The starting design is a 121-residue nanobody that sits against a bacterial DUF488 domain-containing protein, using mainly CDR2 and CDR3. Every structure and outcome here reflects how a structure prediction model sees the interface, and none is a laboratory measurement.

Target sequence: MLYTASFYHPDHWVGTAYRISRAHPRGQRTNWETQPFLYPSRQLLTEYRDGDVDFAGLTERYREELRTNYNWEADFQDWLNSLKPDEDYTLLCFEPEGEPCHRRVAAAWLLETLPELKLGQMR

Starting nanobody: QVQLVESGGGVVQPGRSLRLSCAASGFTFSKYNMGWYRQAPGKQRELVARIWDNGIDINYADSVKGRFTISRDNSKNTMYLQMNSLKPEDTAVYYCAASSGITLLSPDGYWGQGTQVTVSS

The predicted pose of the binder on its target:
Amino acid sequence: MLYTASFYHPDHWVGTAYRISRAHPRGQRTNWETQPFLYPSRQLLTEYRDGDVDFAGLTERYREELRTNYNWEADFQDWLNSLKPDEDYTLLCFEPEGEPCHRRVAAAWLLETLPELKLGQMR
Amino acid sequence: QVQLVESGGGVVQPGRSLRLSCAASGFTFSKYNMGWYRQAPGKQRELVARIWDNGIDINYADSVKGRFTISRDNSKNTMYLQMNSLKPEDTAVYYCAASSGITLLSPDGYWGQGTQVTVSS
Repeated sequence: MLYTASFYHPDHWVGTAYRISRAHPRGQRTNWETQPFLYPSRQLLTEYRDGDVDFAGLTERYREELRTNYNWEADFQDWLNSLKPDEDYTLLCFEPEGEPCHRRVAAAWLLETLPELKLGQMR
Repeated sequence: QVQLVESGGGVVQPGRSLRLSCAASGFTFSKYNMGWYRQAPGKQRELVARIWDNGIDINYADSVKGRFTISRDNSKNTMYLQMNSLKPEDTAVYYCAASSGITLLSPDGYWGQGTQVTVSS
């Protein structure tokens, strides 16, 4: 099953945890893996933080970035094909639970791309 | 003008080491993802190693894990590939790649001209 969670709620992490933020949380233990193909681009994050795009605009652009990564990068395709439907995965980012965050956009995209994956809980 | 210039290729015996360098210019090096690809005769280019712009996230092809080490020095605008325990199957042209986006292979990416590595007895 696929989950999303904050770095700051490790009790909500299920199975293999992936950091999908470009920044590493300070003072956190590194008991996650990374998946840089799920990082938003630096340019997109800068535009969002500067207010040039809202979260709806970030969502649209980030999904285009994920599609581009999938289309061009064989090691990203290989990672996607390695995900097993009977195992659990959690996508991690900084934002508090309930706040807008790309981790939920990434989870939705993964579920669309890998229809055998089931949704656990998005936090 | 963007330039990527590979160096350090050569002919070596199996089990020996080589260190490749990629000198970069014409862009802000610390903001670019970098990688090494290789192409043997009659084969497609394949990823050898990728180092992300944060310098922490690294990917290796399974065939080189434990033998090759990618690194970057942002103060010298240079990426490196340390190749240990070389095998005949490592024989290829090695290319440096760079992109400000996540994908190295996209049309926005830059490529060097390549450096030949030949491993034979």

Residues are numbered sequentially along each chain, not by an antibody scheme. CDR2 supplies the charges: its Arg50 pairs with target Glu73 and Asp75, its Asp53 with target Arg22 and Arg42, and its Asp57 with target Arg19. Its Trp52 rests on target Pro36 and Phe37. CDR3 lies along the target helix bearing Thr68, Asn69 and Trp72, and hydrogen-bonds through its backbone to Glu73 in the adjoining loop.

## Mutant 1: p.Arg50Ala

Alanine replaces binder Arg50, which leans on target Phe37 and forms salt bridges with Glu73 and Asp75. The mutant comes out behind in the prediction, so the start remains the parent sequence. The model cannot place it reliably, probably because a methyl group offers neither arginine's reach nor its charge.

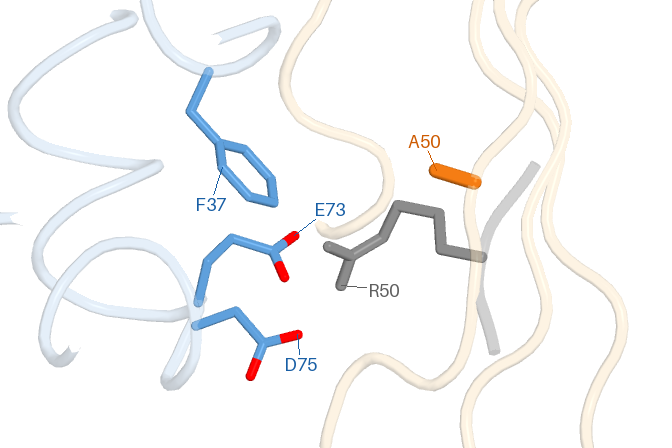
The p.Arg50Ala swap, with the old side chain in gray, the new one in orange, and target Phe37, Glu73 and Asp75 in blue. Each close-up shows one of several predicted models, with close polar atoms joined by dashes; the text goes by what most predictions agree on, which may be fewer bonds.

## Mutant 2: p.Lys31Thr

In CDR1, Lys31 makes no consistent contact with the target. With threonine there, the nanobody is more likely to bind, by the model, and this becomes the parent sequence. Thr31 settles against target Arg42, and removing a positive charge near that arginine may also relieve repulsion.

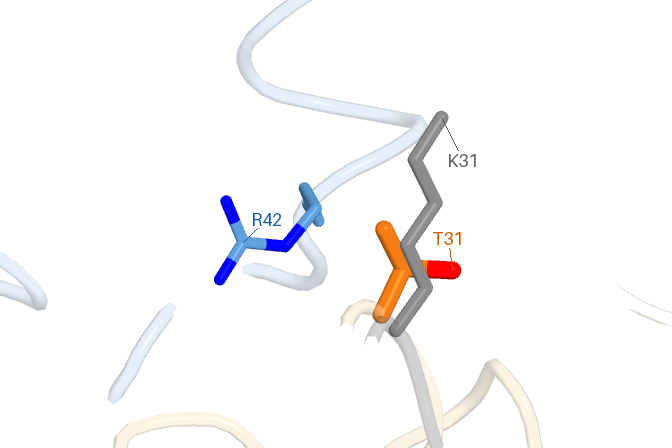
The p.Lys31Thr swap beside target Arg42.

## Mutant 3: p.Thr103His

Histidine goes in at CDR3 Thr103, which nestles among target Thr68, Asn69, Trp72 and Glu73. Predicted binding is sharply reduced, and the swap is dropped. No dependable binding mode emerges, perhaps because the rigid imidazole fits poorly against the helix.

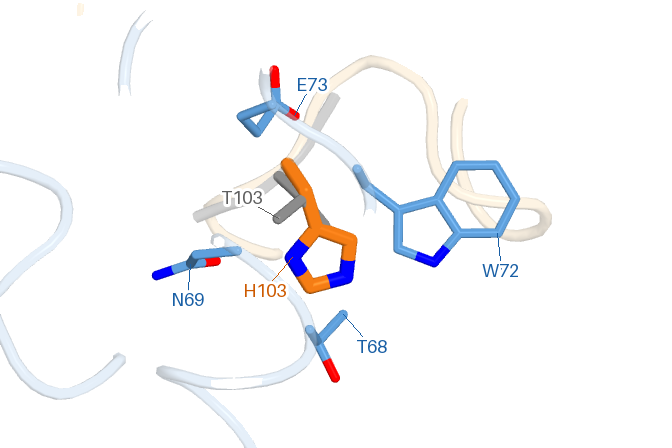
The p.Thr103His swap among target Thr68, Asn69, Trp72 and Glu73.

## Mutant 4: p.Asp53Gly

This swap removes the side chain of binder Asp53, the salt-bridge partner of target Arg22 and Arg42. By the model, the mutant is far less likely to bind, and the parent sequence stands. Its placement becomes uncertain, plausibly because glycine leaves the arginines without their countercharge and loosens CDR2.

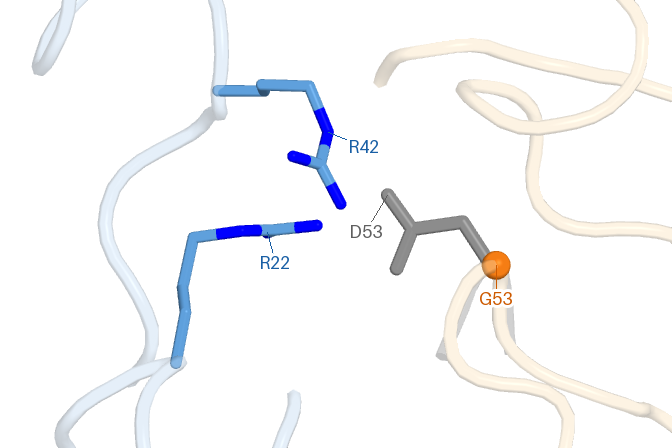
The p.Asp53Gly mutant laid onto the parent sequence's pose, with target Arg22 and Arg42.

## Mutant 5: p.Arg50Met

Binder Arg50, still touching target Phe37 and paired with Glu73 and Asp75, changes to methionine. The mutant falls far behind in the prediction and is set aside. The model finds no convincing complex. Methionine is long but neutral, so together with alanine it suggests that this acidic spot calls for positive charge.

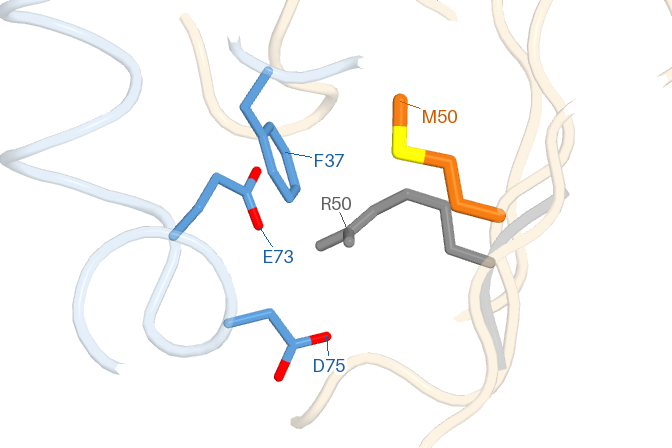
The p.Arg50Met swap near target Phe37, Glu73 and Asp75.

## Mutant 6: p.Trp52Val

Valine takes the place of binder Trp52, whose ring covers target Pro36 and Phe37. Predicted binding is essentially unchanged, and the parent sequence keeps tryptophan.

Val52 reaches only Pro36, and the CDR3 contacts shift. Binder Ile102 now touches Pro36 too, binder Thr103 gains a hydrogen bond to target Glu73 but leaves Trp72, and binder Leu105 loses its backbone bond to Glu73. These gains and losses may roughly cancel.

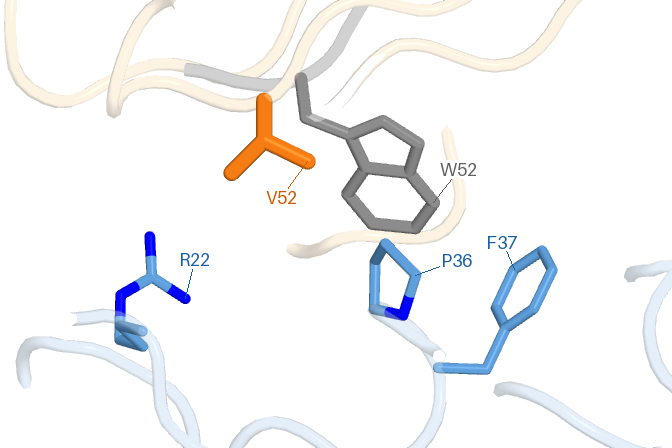
The p.Trp52Val swap with target Arg22, Pro36 and Phe37.

## Mutant 7: p.Asn59Asp

Asn59 in CDR2, which only grazes target Asp75, becomes aspartate. Predicted binding drops steeply, so asparagine stays. The model no longer settles on an arrangement. Since the side chain hardly changes shape, the likely cause is a new negative charge next to Asp75.

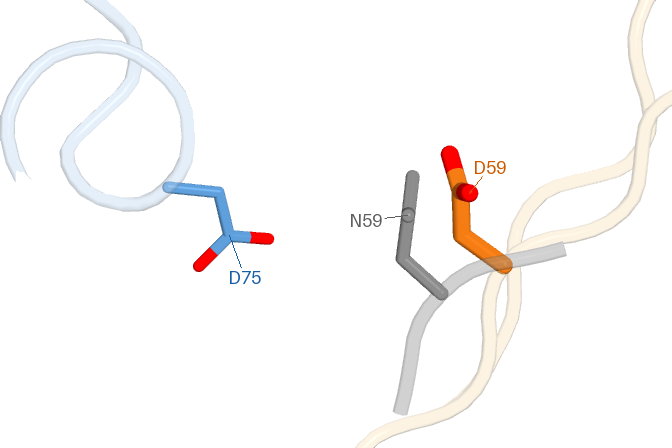
The p.Asn59Asp swap beside target Asp75.

## Mutant 8: p.Asp53Gln

Here glutamine replaces binder Asp53, opposite its partners, target Arg22 and Arg42. The mutant comes out far behind in the prediction and is not kept. As with glycine, there is no trustworthy complex to inspect. A longer, neutral amide apparently cannot stand in for the carboxylate.

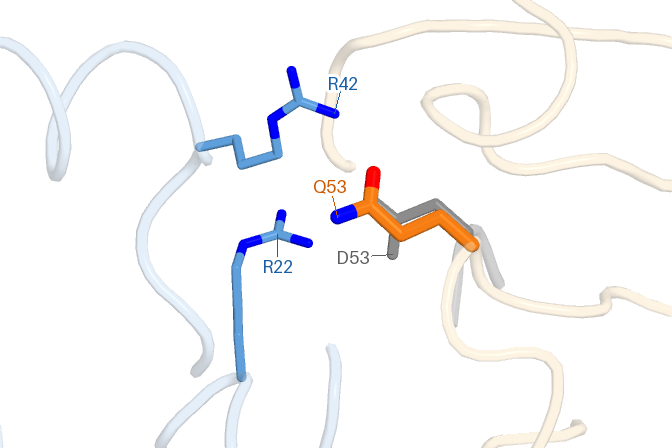
The p.Asp53Gln swap with target Arg22 and Arg42.

## Mutant 9: p.Leu104Phe

Leu104 in CDR3 hydrogen-bonds to target Glu73 through its backbone. With phenylalanine there, the nanobody is less likely to bind, by the model, and leucine is retained. The docking becomes uncertain. A backbone contact does not explain this, though the ring might disturb the loop's shape.

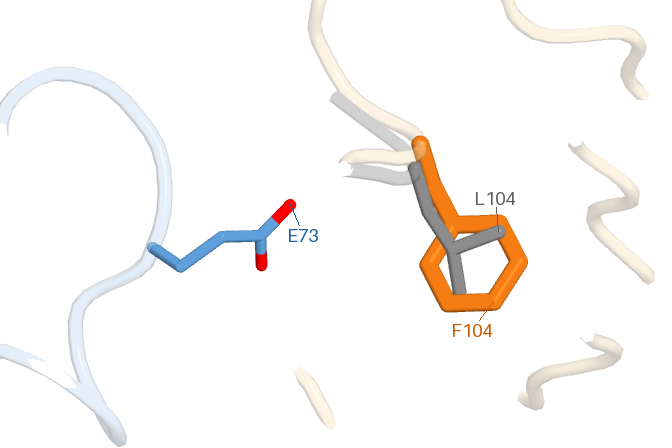
The p.Leu104Phe swap near target Glu73.

## Mutant 10: p.Thr103Ala

Binder Thr103, in contact with target Thr68, Asn69, Trp72 and Glu73, is trimmed to alanine. Predicted binding is improved, and the swap joins Thr31 in the parent sequence. Ala103 keeps Thr68 and Glu73, while binder Leu105 now also presses against Glu73. A smaller residue may let the loop seat more comfortably.

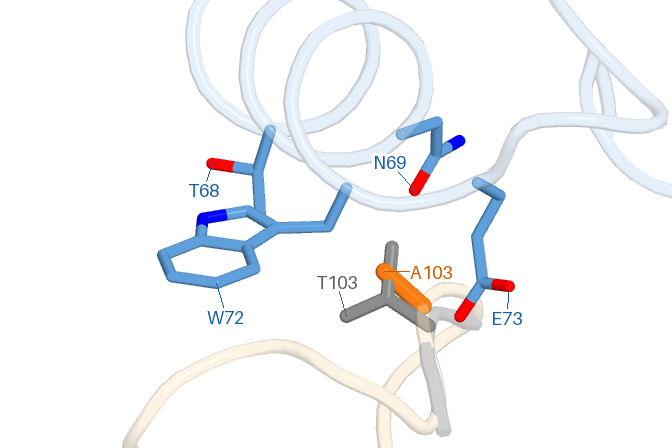
The p.Thr103Ala swap among target Thr68, Asn69, Trp72 and Glu73.

## Mutant 11: p.Leu105Ser

Serine replaces binder Leu105, which lies against target Trp72 and Glu73 and bonds to the latter through its backbone. This mutant comes out ahead in the prediction and is carried forward. Ser105 preserves that bond and adds hydrogen bonds to Glu73 and the Trp72 backbone. A small hydroxyl seems to suit these polar groups better than a hydrocarbon does.

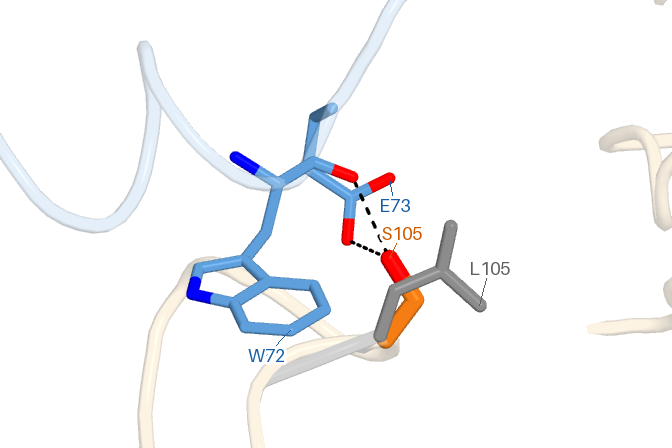
The p.Leu105Ser swap beside target Trp72 and Glu73.

## Mutant 12: p.Ile102Asn

Binder Ile102, which at this stage touches target Phe37, Ser41 and Asn69, becomes asparagine. The model finds the mutant more likely to bind, making it the parent sequence. Asn102 hydrogen-bonds to the backbone of target Pro36 and Tyr39, while binder Thr31 loses touch with target Arg42. Satisfying those main-chain groups probably outweighs the lost packing.

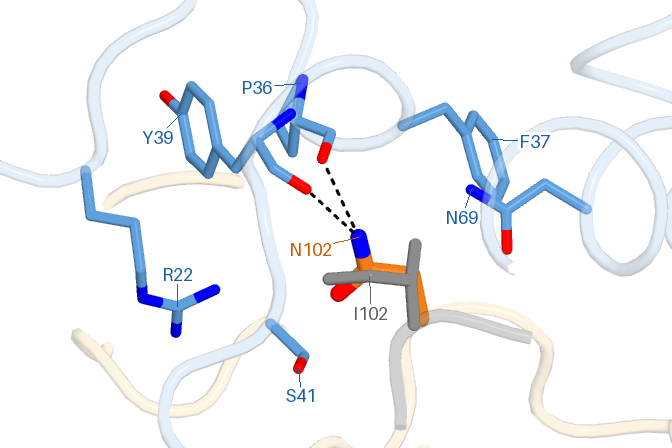
The p.Ile102Asn swap with target Arg22, Pro36, Phe37, Tyr39, Ser41 and Asn69.

## Mutant 13: p.Ala103Tyr

Tyrosine replaces binder Ala103, which rests on target Thr68 and Glu73. Predicted binding is reduced, so alanine remains. Tyr103 touches the same residues, and its bulk may crowd the loop without adding partners. Size is probably not everything, since the smaller histidine caused a steeper drop in an earlier parent sequence.

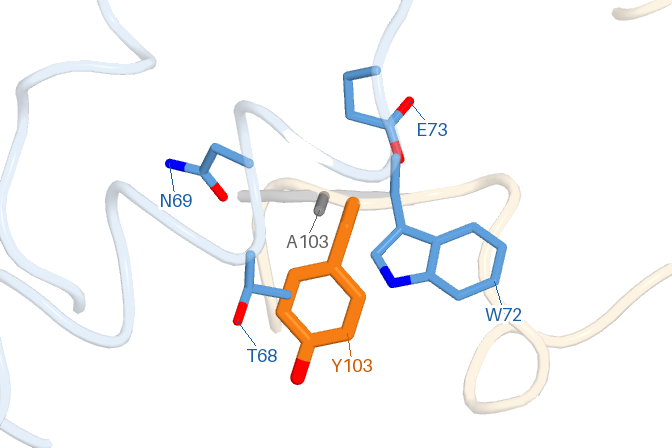
The p.Ala103Tyr swap among target Thr68, Asn69, Trp72 and Glu73.

## Mutant 14: p.Pro107Gln

Pro107 in CDR3, lying against target Trp72, changes to glutamine. The prediction puts the mutant about level with the parent sequence, which keeps proline. Gln107 still meets Trp72, and binder Thr31 regains target Arg42. The proline ring appears dispensable for this contact.

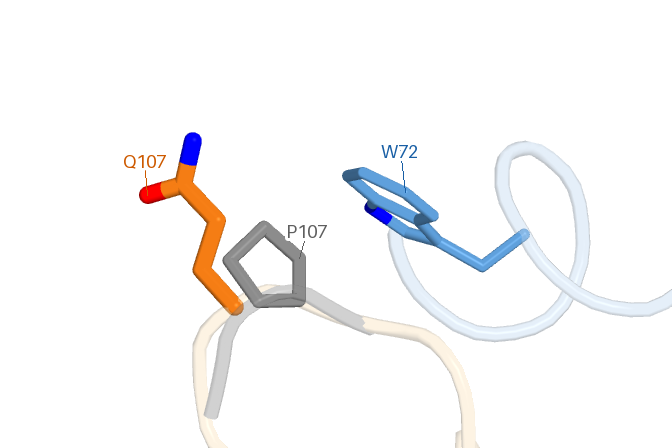
The p.Pro107Gln swap beside target Trp72.

## Mutant 15: p.Ser106Glu

Binder Ser106, another neighbor of target Trp72, becomes glutamate. Predicted binding is about the same, and the swap is not adopted. Glu106 also rests against Trp72, perhaps with its charge turned toward solvent.

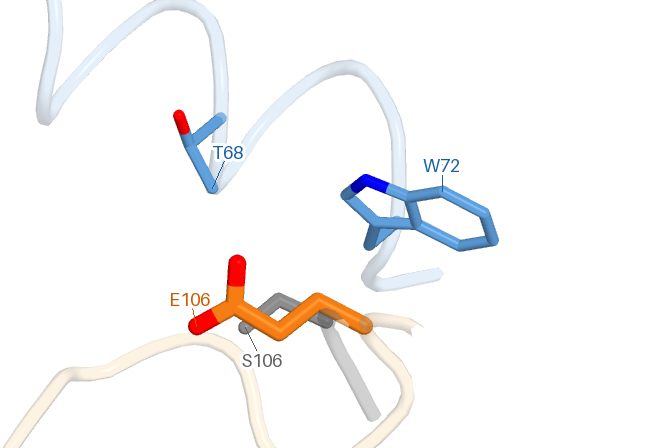
The p.Ser106Glu swap with target Thr68 and Trp72.

## The final design

The best design in the series carries p.Lys31Thr, p.Ile102Asn, p.Thr103Ala and p.Leu105Ser. It comes out far ahead of the start in the prediction, with a confidently modelled interface. The framework contributes as well: binder Tyr37 hydrogen-bonds to target Glu73, and binder Leu47 touches target Asp75.

Final sequence: QVQLVESGGGVVQPGRSLRLSCAASGFTFSTYNMGWYRQAPGKQRELVARIWDNGIDINYADSVKGRFTISRDNSKNTMYLQMNSLKPEDTAVYYCAASSGNALSSPDGYWGQGTQVTVSS

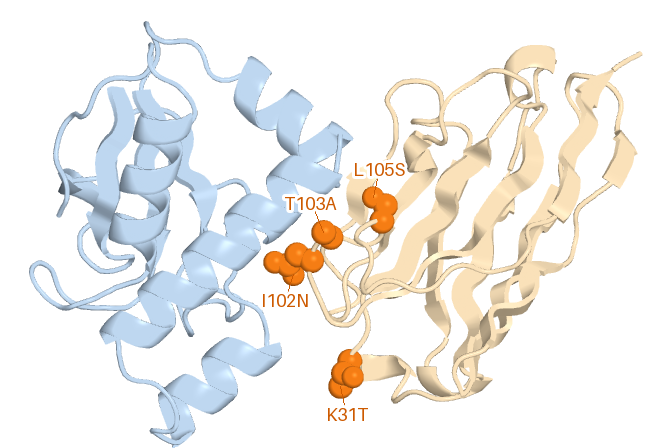
The whole final complex, with the target in pale blue, the nanobody in pale orange and the side chains that differ from the start as orange spheres.

## What this target wants

The predictions favor matched charges in CDR2: arginine at 50 for target Glu73 and Asp75, and aspartate at 53 for target Arg22 and Arg42. In CDR3 they favor compact side chains, with asparagine at 102 bonding to the target backbone, alanine at 103 against the helix, and serine at 105 engaging target Trp72 and Glu73. At binder position 31, near target Arg42, neutral threonine is preferred to lysine.

Binder positions 52, 106 and 107 each tolerate the one alternative tried. By the model, the changes to avoid in the binder are removing the charge at 50 or 53, adding an acid at 59, and placing an aromatic ring at 103 or 104.